# Building a minibinder against an arginine-rich face of a LytTR domain

The surface this binder covers is crowded with arginines. They are interspersed with tyrosines that offer flat aromatic faces, and a polar loop of serine and asparagine runs alongside. The target is an HTH LytTR-type domain-containing protein from Bacteria; domains of this family are best known for binding DNA. The binder is a 90-residue helical minibinder. No measured affinity stands behind anything below: structures and outcomes alike were computed.

Target sequence: MKIELKLDSSCKEPEVILICSKITQDIKALIRKISQETPRMLVGFKDDFVEILDEDDIVHIFTDSGKVIAATKQGKYVIRLRLYELEERLDKSSFVRISNSEIINLKKVKGFDLSFSGIICVMLTNGATTYVSRRYVAKIKQVLGI

Starting binder sequence: MKEFYETLKELIKKLLKENFDPDVMLKEADKLQKDMEKNKGSFDEEIYDKLYDILTEVIDALDYFEAGKMTASQFKKSIKKLLEKLKKIQ

In the starting model, the binder's second and third helices did most of the work. On helix 2, Asp23 and Asp30 formed salt bridges with target Arg134 and Arg135, Leu26 packed on Arg135, Gln33 hydrogen-bonded to Asn100, Glu37 packed on Tyr84, and Lys40 paired with Glu85. On helix 3, Glu45 paired with Arg32, Asp49 and Asp53 with Arg82, Asp63 with Arg135, and Glu66 with Arg134. Tyr48 and Tyr52 met Tyr84, and Ile59 lay against Asn100.

Each trial below was compared with the best design so far, the baseline.

## 1. D63Q

With D63Q, the binder was predicted to bind the target far less avidly, so the baseline stayed as it was. Asp63, on helix 3, had hydrogen-bonded to target Ser133 and formed a salt bridge with Arg135. The model gave no dependable placement for Gln63, so its new contacts are unknown. A likely reason is charge: glutamine is polar but neutral, and cannot form a salt bridge with an arginine.

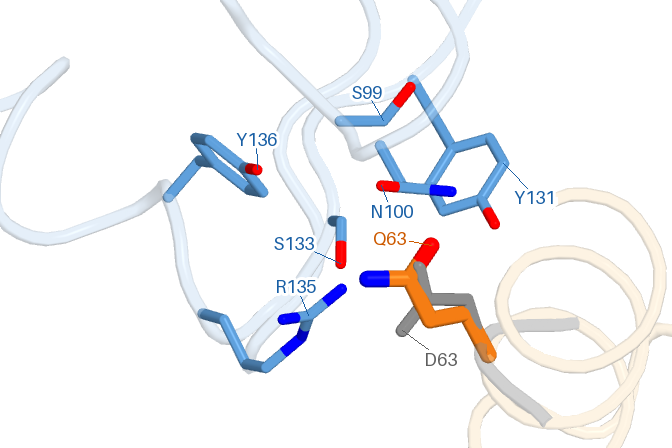
Close-up of D63Q laid onto the earlier design's pose, with the old side chain gray, the new one orange and target residues including Asn100, Ser133 and Arg135 blue. The close-ups each come from a single predicted structure, whose polar contacts are dashed; the discussion ignores those that don't recur across predictions.

## 2. D60E and E66I

Computed together against the baseline, D60E and E66I came out negative for predicted binding, and neither was kept. Asp60 had only grazed target Thr63, Asn100 and Ser101, whereas Glu66 had packed on Arg134 and formed a salt bridge with it. The variant's pose was too uncertain to read contacts from. Isoleucine carries no charge to offer Arg134, which may have contributed, but the pair was not separated.

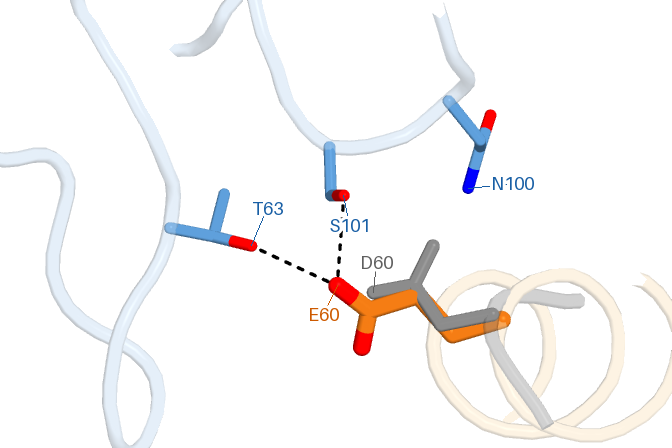
Close-up of D60E near target residues Thr63, Asn100 and Ser101.

## 3. E37M and D49Q

Against the target, the variant with E37M and D49Q was predicted to perform far worse than the baseline, which was retained. Glu37 had packed on Tyr84. Asp49 had met Arg82 twice, through a hydrogen bond from its own backbone and a salt bridge from its side chain. No reliable interface emerged for the double variant. Both swaps removed a negative charge, and the loss beside Arg82 is a plausible contributor, though the two effects cannot be divided.

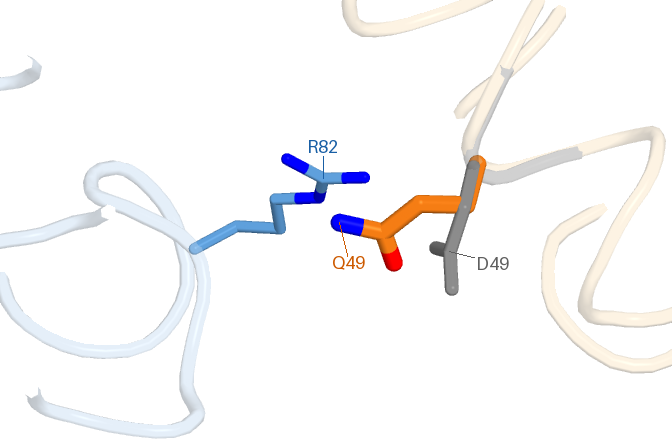
Close-up of D49Q laid onto the earlier design's pose, with target residue Arg82.

## 4. D49Q and D63G

In terms of predicted binding, D49Q with D63G was a large step backward from the baseline, and the design was not updated. This pair took away the acid facing Arg82 and the one facing Ser133 and Arg135. Glycine has no side chain with which to replace Asp63's contacts. The modelled complex was again too unsure to show what remained, but losing two acids opposite arginines fits the result.

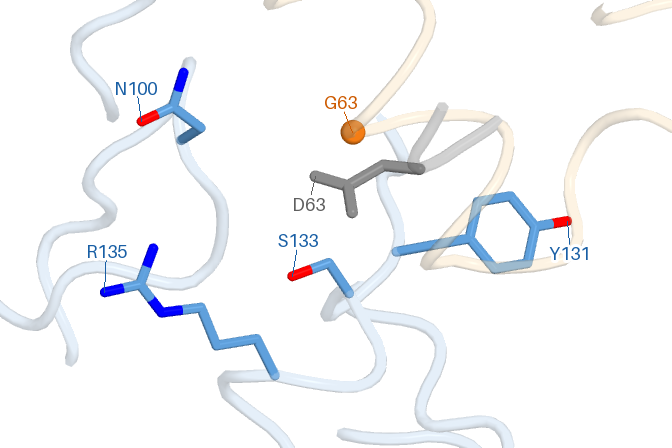
Close-up of D63G near target residues Asn100, Tyr131, Ser133 and Arg135.

## 5. D53N and Y64A

My guess, going by the prediction, is that D53N and Y64A together strengthened binding; both were carried forward. Asn53 exchanged Asp53's salt bridge with Arg82 for a hydrogen bond to the same arginine. At position 64, tyrosine and alanine alike made only slight contact with target Tyr131. The listed contacts do not explain the gain, and neither swap can claim it alone. They do suggest that a neutral polar group can serve at position 53.

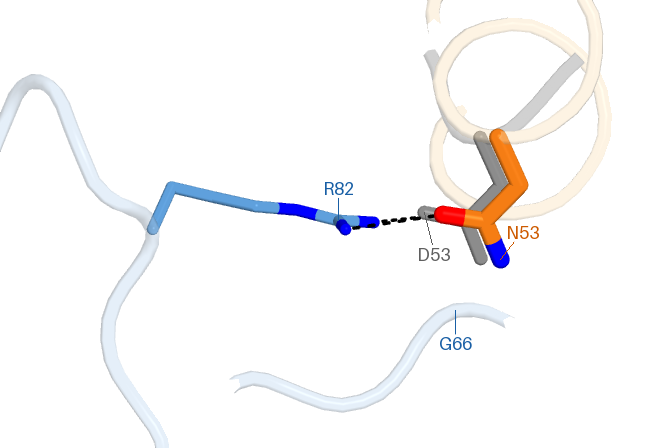
Close-up of D53N near target residues Gly66 and Arg82.

## 6. A64L and A67G

Predicted binding was evaluated for A64L with A67G, which neither helped nor hurt; the baseline was left unchanged. Ala64 had brushed Tyr131 and Ala67 had packed on it. Neither Leu64 nor Gly67 held a steady contact with the target. Such small contacts from alanine may simply have contributed little, although opposing effects from the two swaps could also have cancelled.

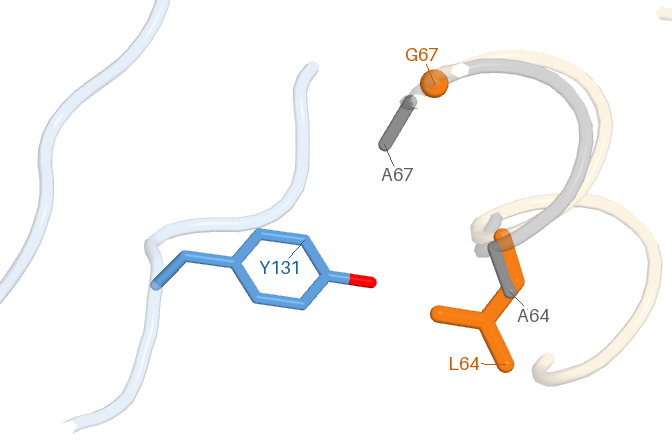
Close-up of A67G and A64L near target residue Tyr131.

## 7. D60T, D63E and A64K

With D60T, D63E and A64K, the binder was predicted to bind the target more avidly, and all three swaps joined the baseline. Thr60 gave up Asp60's hydrogen bond to Ser101 for light contact with Asn100 and Ser101. Lys64 still only skimmed Tyr131. The clearest change was at position 63: Glu63 kept the hydrogen bond to Ser133 and added packing on Asn100 and Ser133, a hydrogen bond to Asn100's backbone and a salt bridge with Arg135. Glutamate's longer acidic side chain may explain that broader reach, though the gain belongs to the trio.

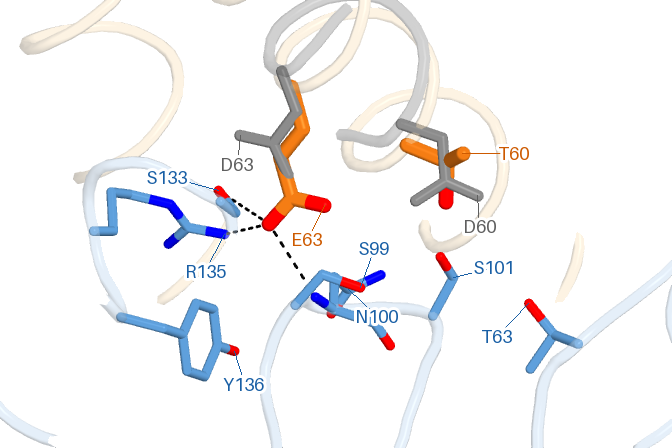
Close-up of D63E and D60T near target residues including Asn100, Ser101, Ser133 and Arg135.

## 8. L26F

Computed against the baseline, L26F came out positive for predicted binding and was carried forward. This was a single swap, so the result can be assigned to position 26. Leu26 had packed on target Arg135 from helix 2, and Phe26 did the same. The contact partner did not change, so the likely benefit lies in the side chain itself: phenylalanine offers a larger, aromatic surface to the arginine.

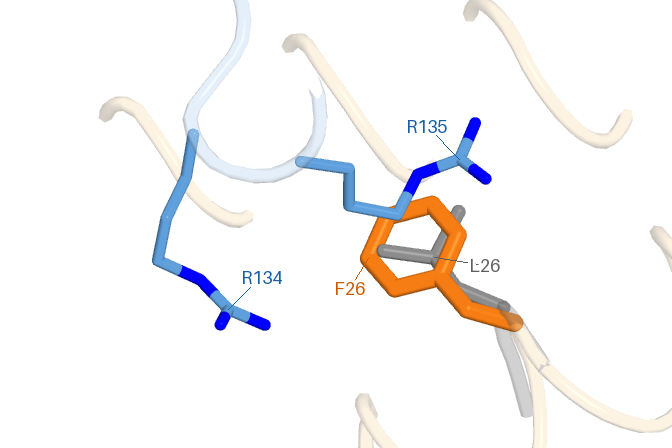
Close-up of L26F near target residues Arg134 and Arg135.

## 9. Q33T and I59L

Against the target, the variant with Q33T and I59L was predicted to perform worse than the baseline, which stood. Leu59 still packed on Asn100, as Ile59 had. Thr33, however, made no lasting contact, where Gln33 had hydrogen-bonded to Asn100. Threonine's shorter side chain may have cost that bond. Elsewhere the salt bridges to Arg135 were reshuffled: Asp30 and Glu63 lost theirs, while Asp23 and Glu66 gained them. Thr60 also gained a hydrogen bond to Asn100.

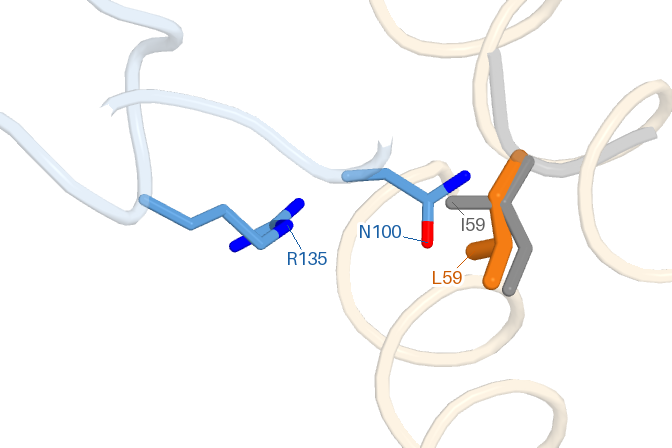
Close-up of I59L near target residues Asn100 and Arg135.

## 10. D30K, Y52I and I59Y

In terms of predicted binding, D30K, Y52I and I59Y together were a large step backward from the baseline, and none was adopted. Asp30 had formed a salt bridge with Arg135, Tyr52 had packed on Arg82 and Tyr84, and Ile59 had packed on Asn100. No trustworthy arrangement was found for their replacements. Lysine at position 30 would set a positive charge near a positive arginine, one likely problem among three changes.

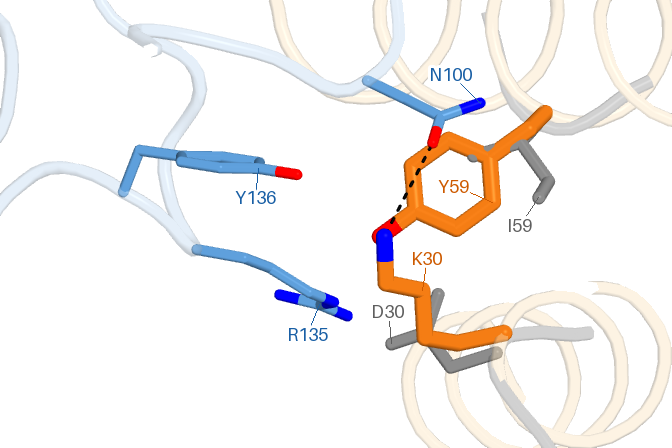
Close-up of I59Y and D30K near target residues Asn100, Arg135 and Tyr136.

## 11. E66A and A67E

My guess, following the prediction, is that E66A with A67E weakened binding; the baseline was kept. Ala66 lost both the packing and the salt bridge that Glu66 had made with Arg134. Glu67 gave up Ala67's packing on Tyr131 but picked up contacts with Ser133 and Arg134, including a hydrogen bond to Arg134's backbone. Asp23 also lost its salt bridge with Arg134, and Glu63 its contacts with Ser133. The new contacts apparently did not make up for the lost charge pairing.

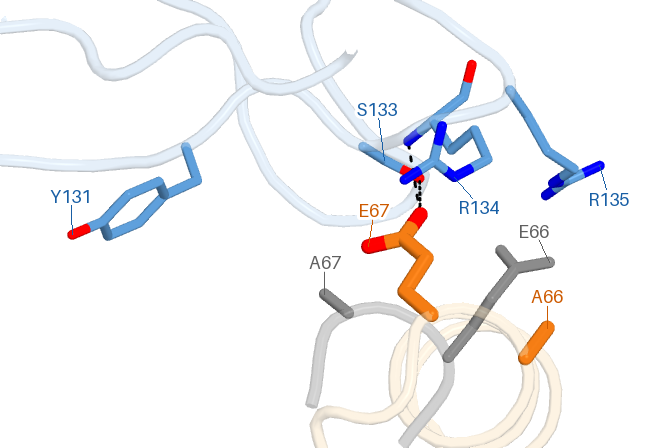
Close-up of A67E and E66A near target residues Tyr131, Ser133, Arg134 and Arg135.

## 12. Y52M and E66A

Predicted binding was evaluated for Y52M with E66A, which hurt it badly, so the earlier design remained in place. Tyr52 had packed on Arg82 and Tyr84, and Glu66 had packed on and paired with Arg134. The model could not place the altered interface with any assurance. Methionine lacks tyrosine's aromatic ring and alanine lacks glutamate's charge; either loss, or both, could have mattered.

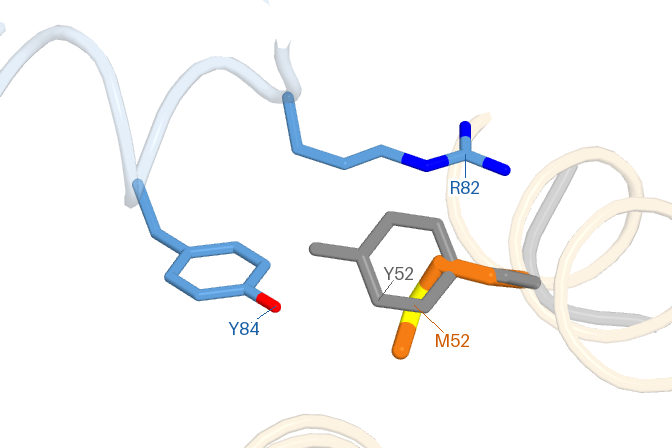
Close-up of Y52M near target residues Arg82 and Tyr84.

## 13. F26E, Q33I and E63Y

With F26E, Q33I and E63Y, the binder was predicted to bind the target far less avidly, and the baseline did not move. The swaps replaced Phe26, which packed on Arg135; Gln33, which hydrogen-bonded to Asn100; and Glu63, which contacted Asn100, Ser133 and Arg135. The new contacts could not be resolved. Isoleucine cannot hydrogen-bond through its side chain and tyrosine lacks glutamate's negative charge, so lost polar and charged contacts are a reasonable suspicion.

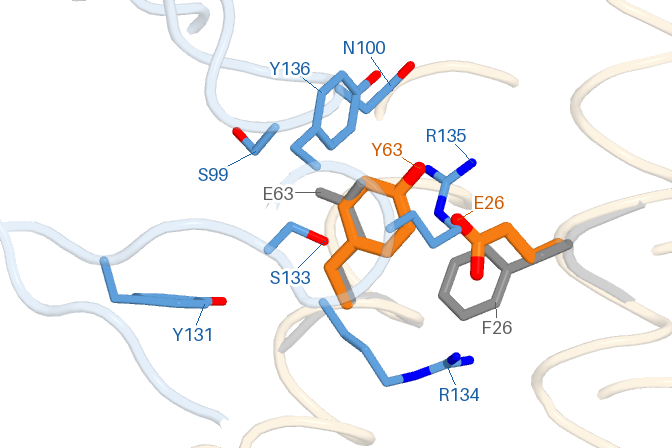
Close-up of E63Y and F26E laid onto the earlier design's pose, with target residues including Asn100, Ser133, Arg134 and Arg135.

## 14. E37I, N53Y and K64F

Computed against the baseline, E37I, N53Y and K64F came out strongly negative for predicted binding, and all three were dropped. Ile37 still packed on Tyr84, and Phe64 touched Tyr131 as lightly as Lys64 had. Tyr53 kept the packing on Gly66 but lost Asn53's hydrogen bond to Arg82. Glu63 also lost its salt bridge with Arg135, while Thr60 gained a hydrogen bond to Asn100. Weaker polar engagement of the two arginines may account for part of the drop.

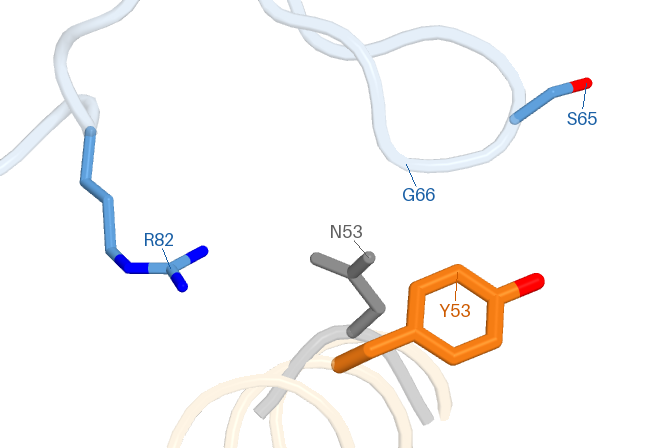
Close-up of N53Y near target residues Ser65, Gly66 and Arg82.

## 15. E63K, E66K and A67E

Against the target, the variant with E63K, E66K and A67E was predicted to perform far worse than the baseline, which was retained. Glu63 and Glu66 had formed salt bridges with Arg135 and Arg134, and Ala67 had packed on Tyr131. No settled pose was available for the variant. Two lysines in place of two glutamates would put like charges near the arginines, the probable main difficulty, even with a new acid at position 67.

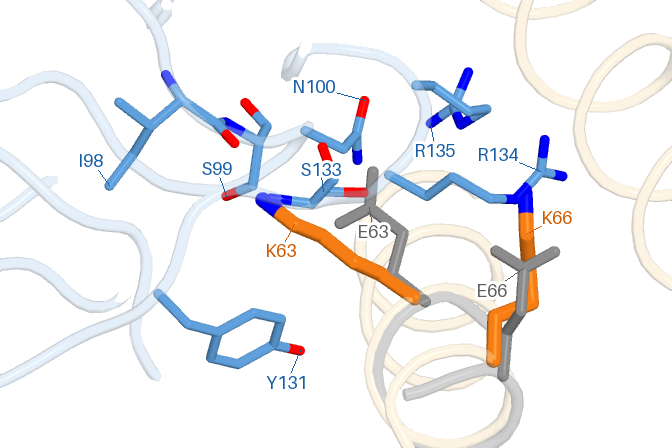
Close-up of E63K and E66K laid onto the earlier design's pose, with target residues including Asn100, Ser133, Arg134 and Arg135.

## 16. T56S and K87E

In terms of predicted binding, T56S with K87E was an improvement over the baseline, and both swaps were carried forward. Thr56 had hydrogen-bonded to Asn100 through its backbone. Ser56 kept that bond and added one from its side chain, while Thr60 also gained a hydrogen bond to Asn100. Residue 87 lay away from the target before and after. The extra hydrogen bonding may explain the gain, although the swaps were not tested apart.

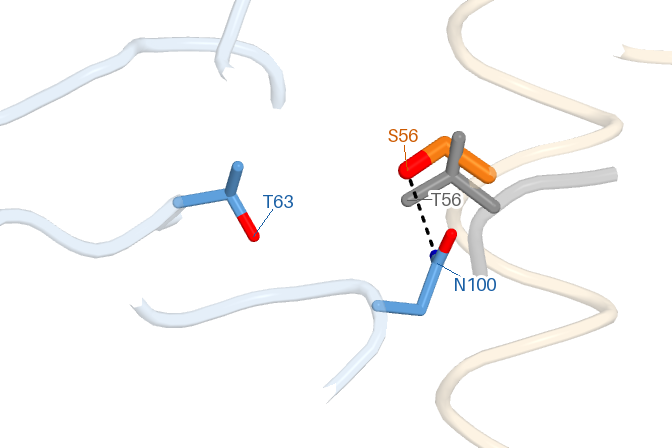
Close-up of T56S near target residues Thr63 and Asn100.

## 17. D30F and E45S

My guess, from the computed result, is that D30F with E45S left binding unchanged; the baseline was not replaced. Phe30 packed on Arg135, where Asp30 had formed a salt bridge. Ser45 lost Glu45's salt bridge with Arg32 and found no steady partner. Asp23 and Glu66 gained salt bridges with Arg135, while Asp23 lost its bridge to Arg134, Glu63 its bridge to Arg135, and Thr60 its hydrogen bond to Asn100. These gains and losses may have roughly balanced.

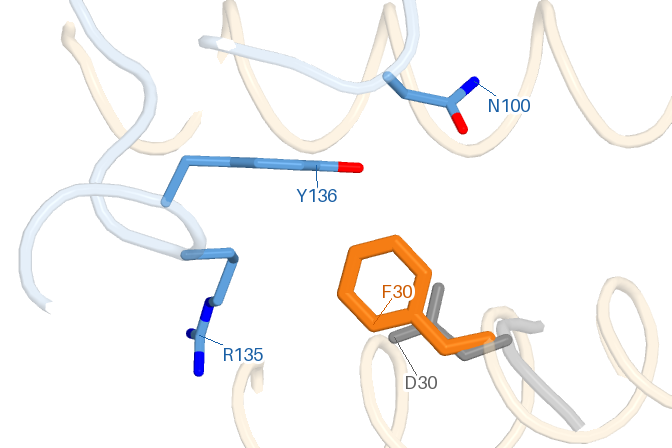
Close-up of D30F near target residues Asn100, Arg135 and Tyr136.

## The final design and what this target wants

The overall best was the design that emerged from trial 16, predicted to bind far better than the start. It carries L26F, D53N, T56S, D60T, D63E, Y64K and K87E.

Final binder sequence: MKEFYETLKELIKKLLKENFDPDVMFKEADKLQKDMEKNKGSFDEEIYDKLYNILSEVITALEKFEAGKMTASQFKKSIKKLLEKLEKIQ

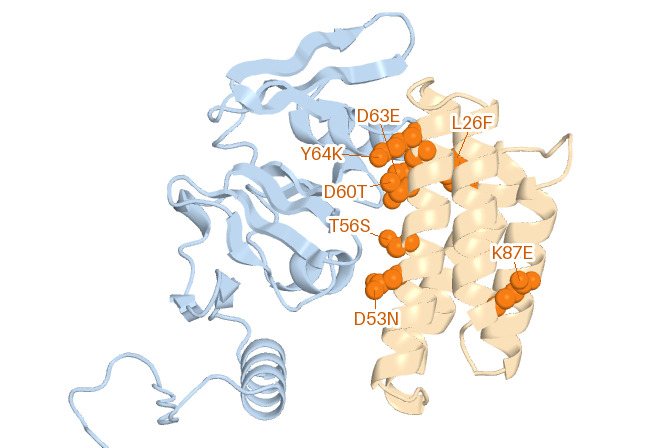
The whole final complex, with the target pale blue, the binder pale orange and the side chains that differ from the start shown as orange spheres.

The predictions favor acids opposite the target's arginines. Position 63 is the clearest case: neutral glutamine alone was predicted to do great harm, and glutamate arrived in an improved trio. Position 66 also appears to want glutamate facing Arg134, since every set that replaced it fell back, though never in isolation. Aspartate at 49 is favored beside Arg82, with the same reservation. Not every acid is indispensable: asparagine at 53 came in with a gain, and losing the acids at 30 and 45 together was predicted to cost nothing overall. Lysine at 30, 63 or 66 is best avoided, as each appeared only in sets that did far worse.

Position 26 favors a large aromatic side chain against Arg135, the best-isolated gain. Tyrosine at 52 is worth keeping against Arg82 and Tyr84, although its replacements were never tested alone.

Around Asn100, the predictions favor small or flexible polar groups: glutamine at 33, serine at 56 and, more tentatively, threonine at 60. Position 59 suits isoleucine; leucine kept its packing, but in a set that lost ground. Near Tyr131, positions 64 and 67 look more tolerant, since changing both together was predicted to be neutral. The broad advice is to match the arginines with acids, add aromatic surface where it can pack on them, and keep hydrogen bonds to the Asn100 loop.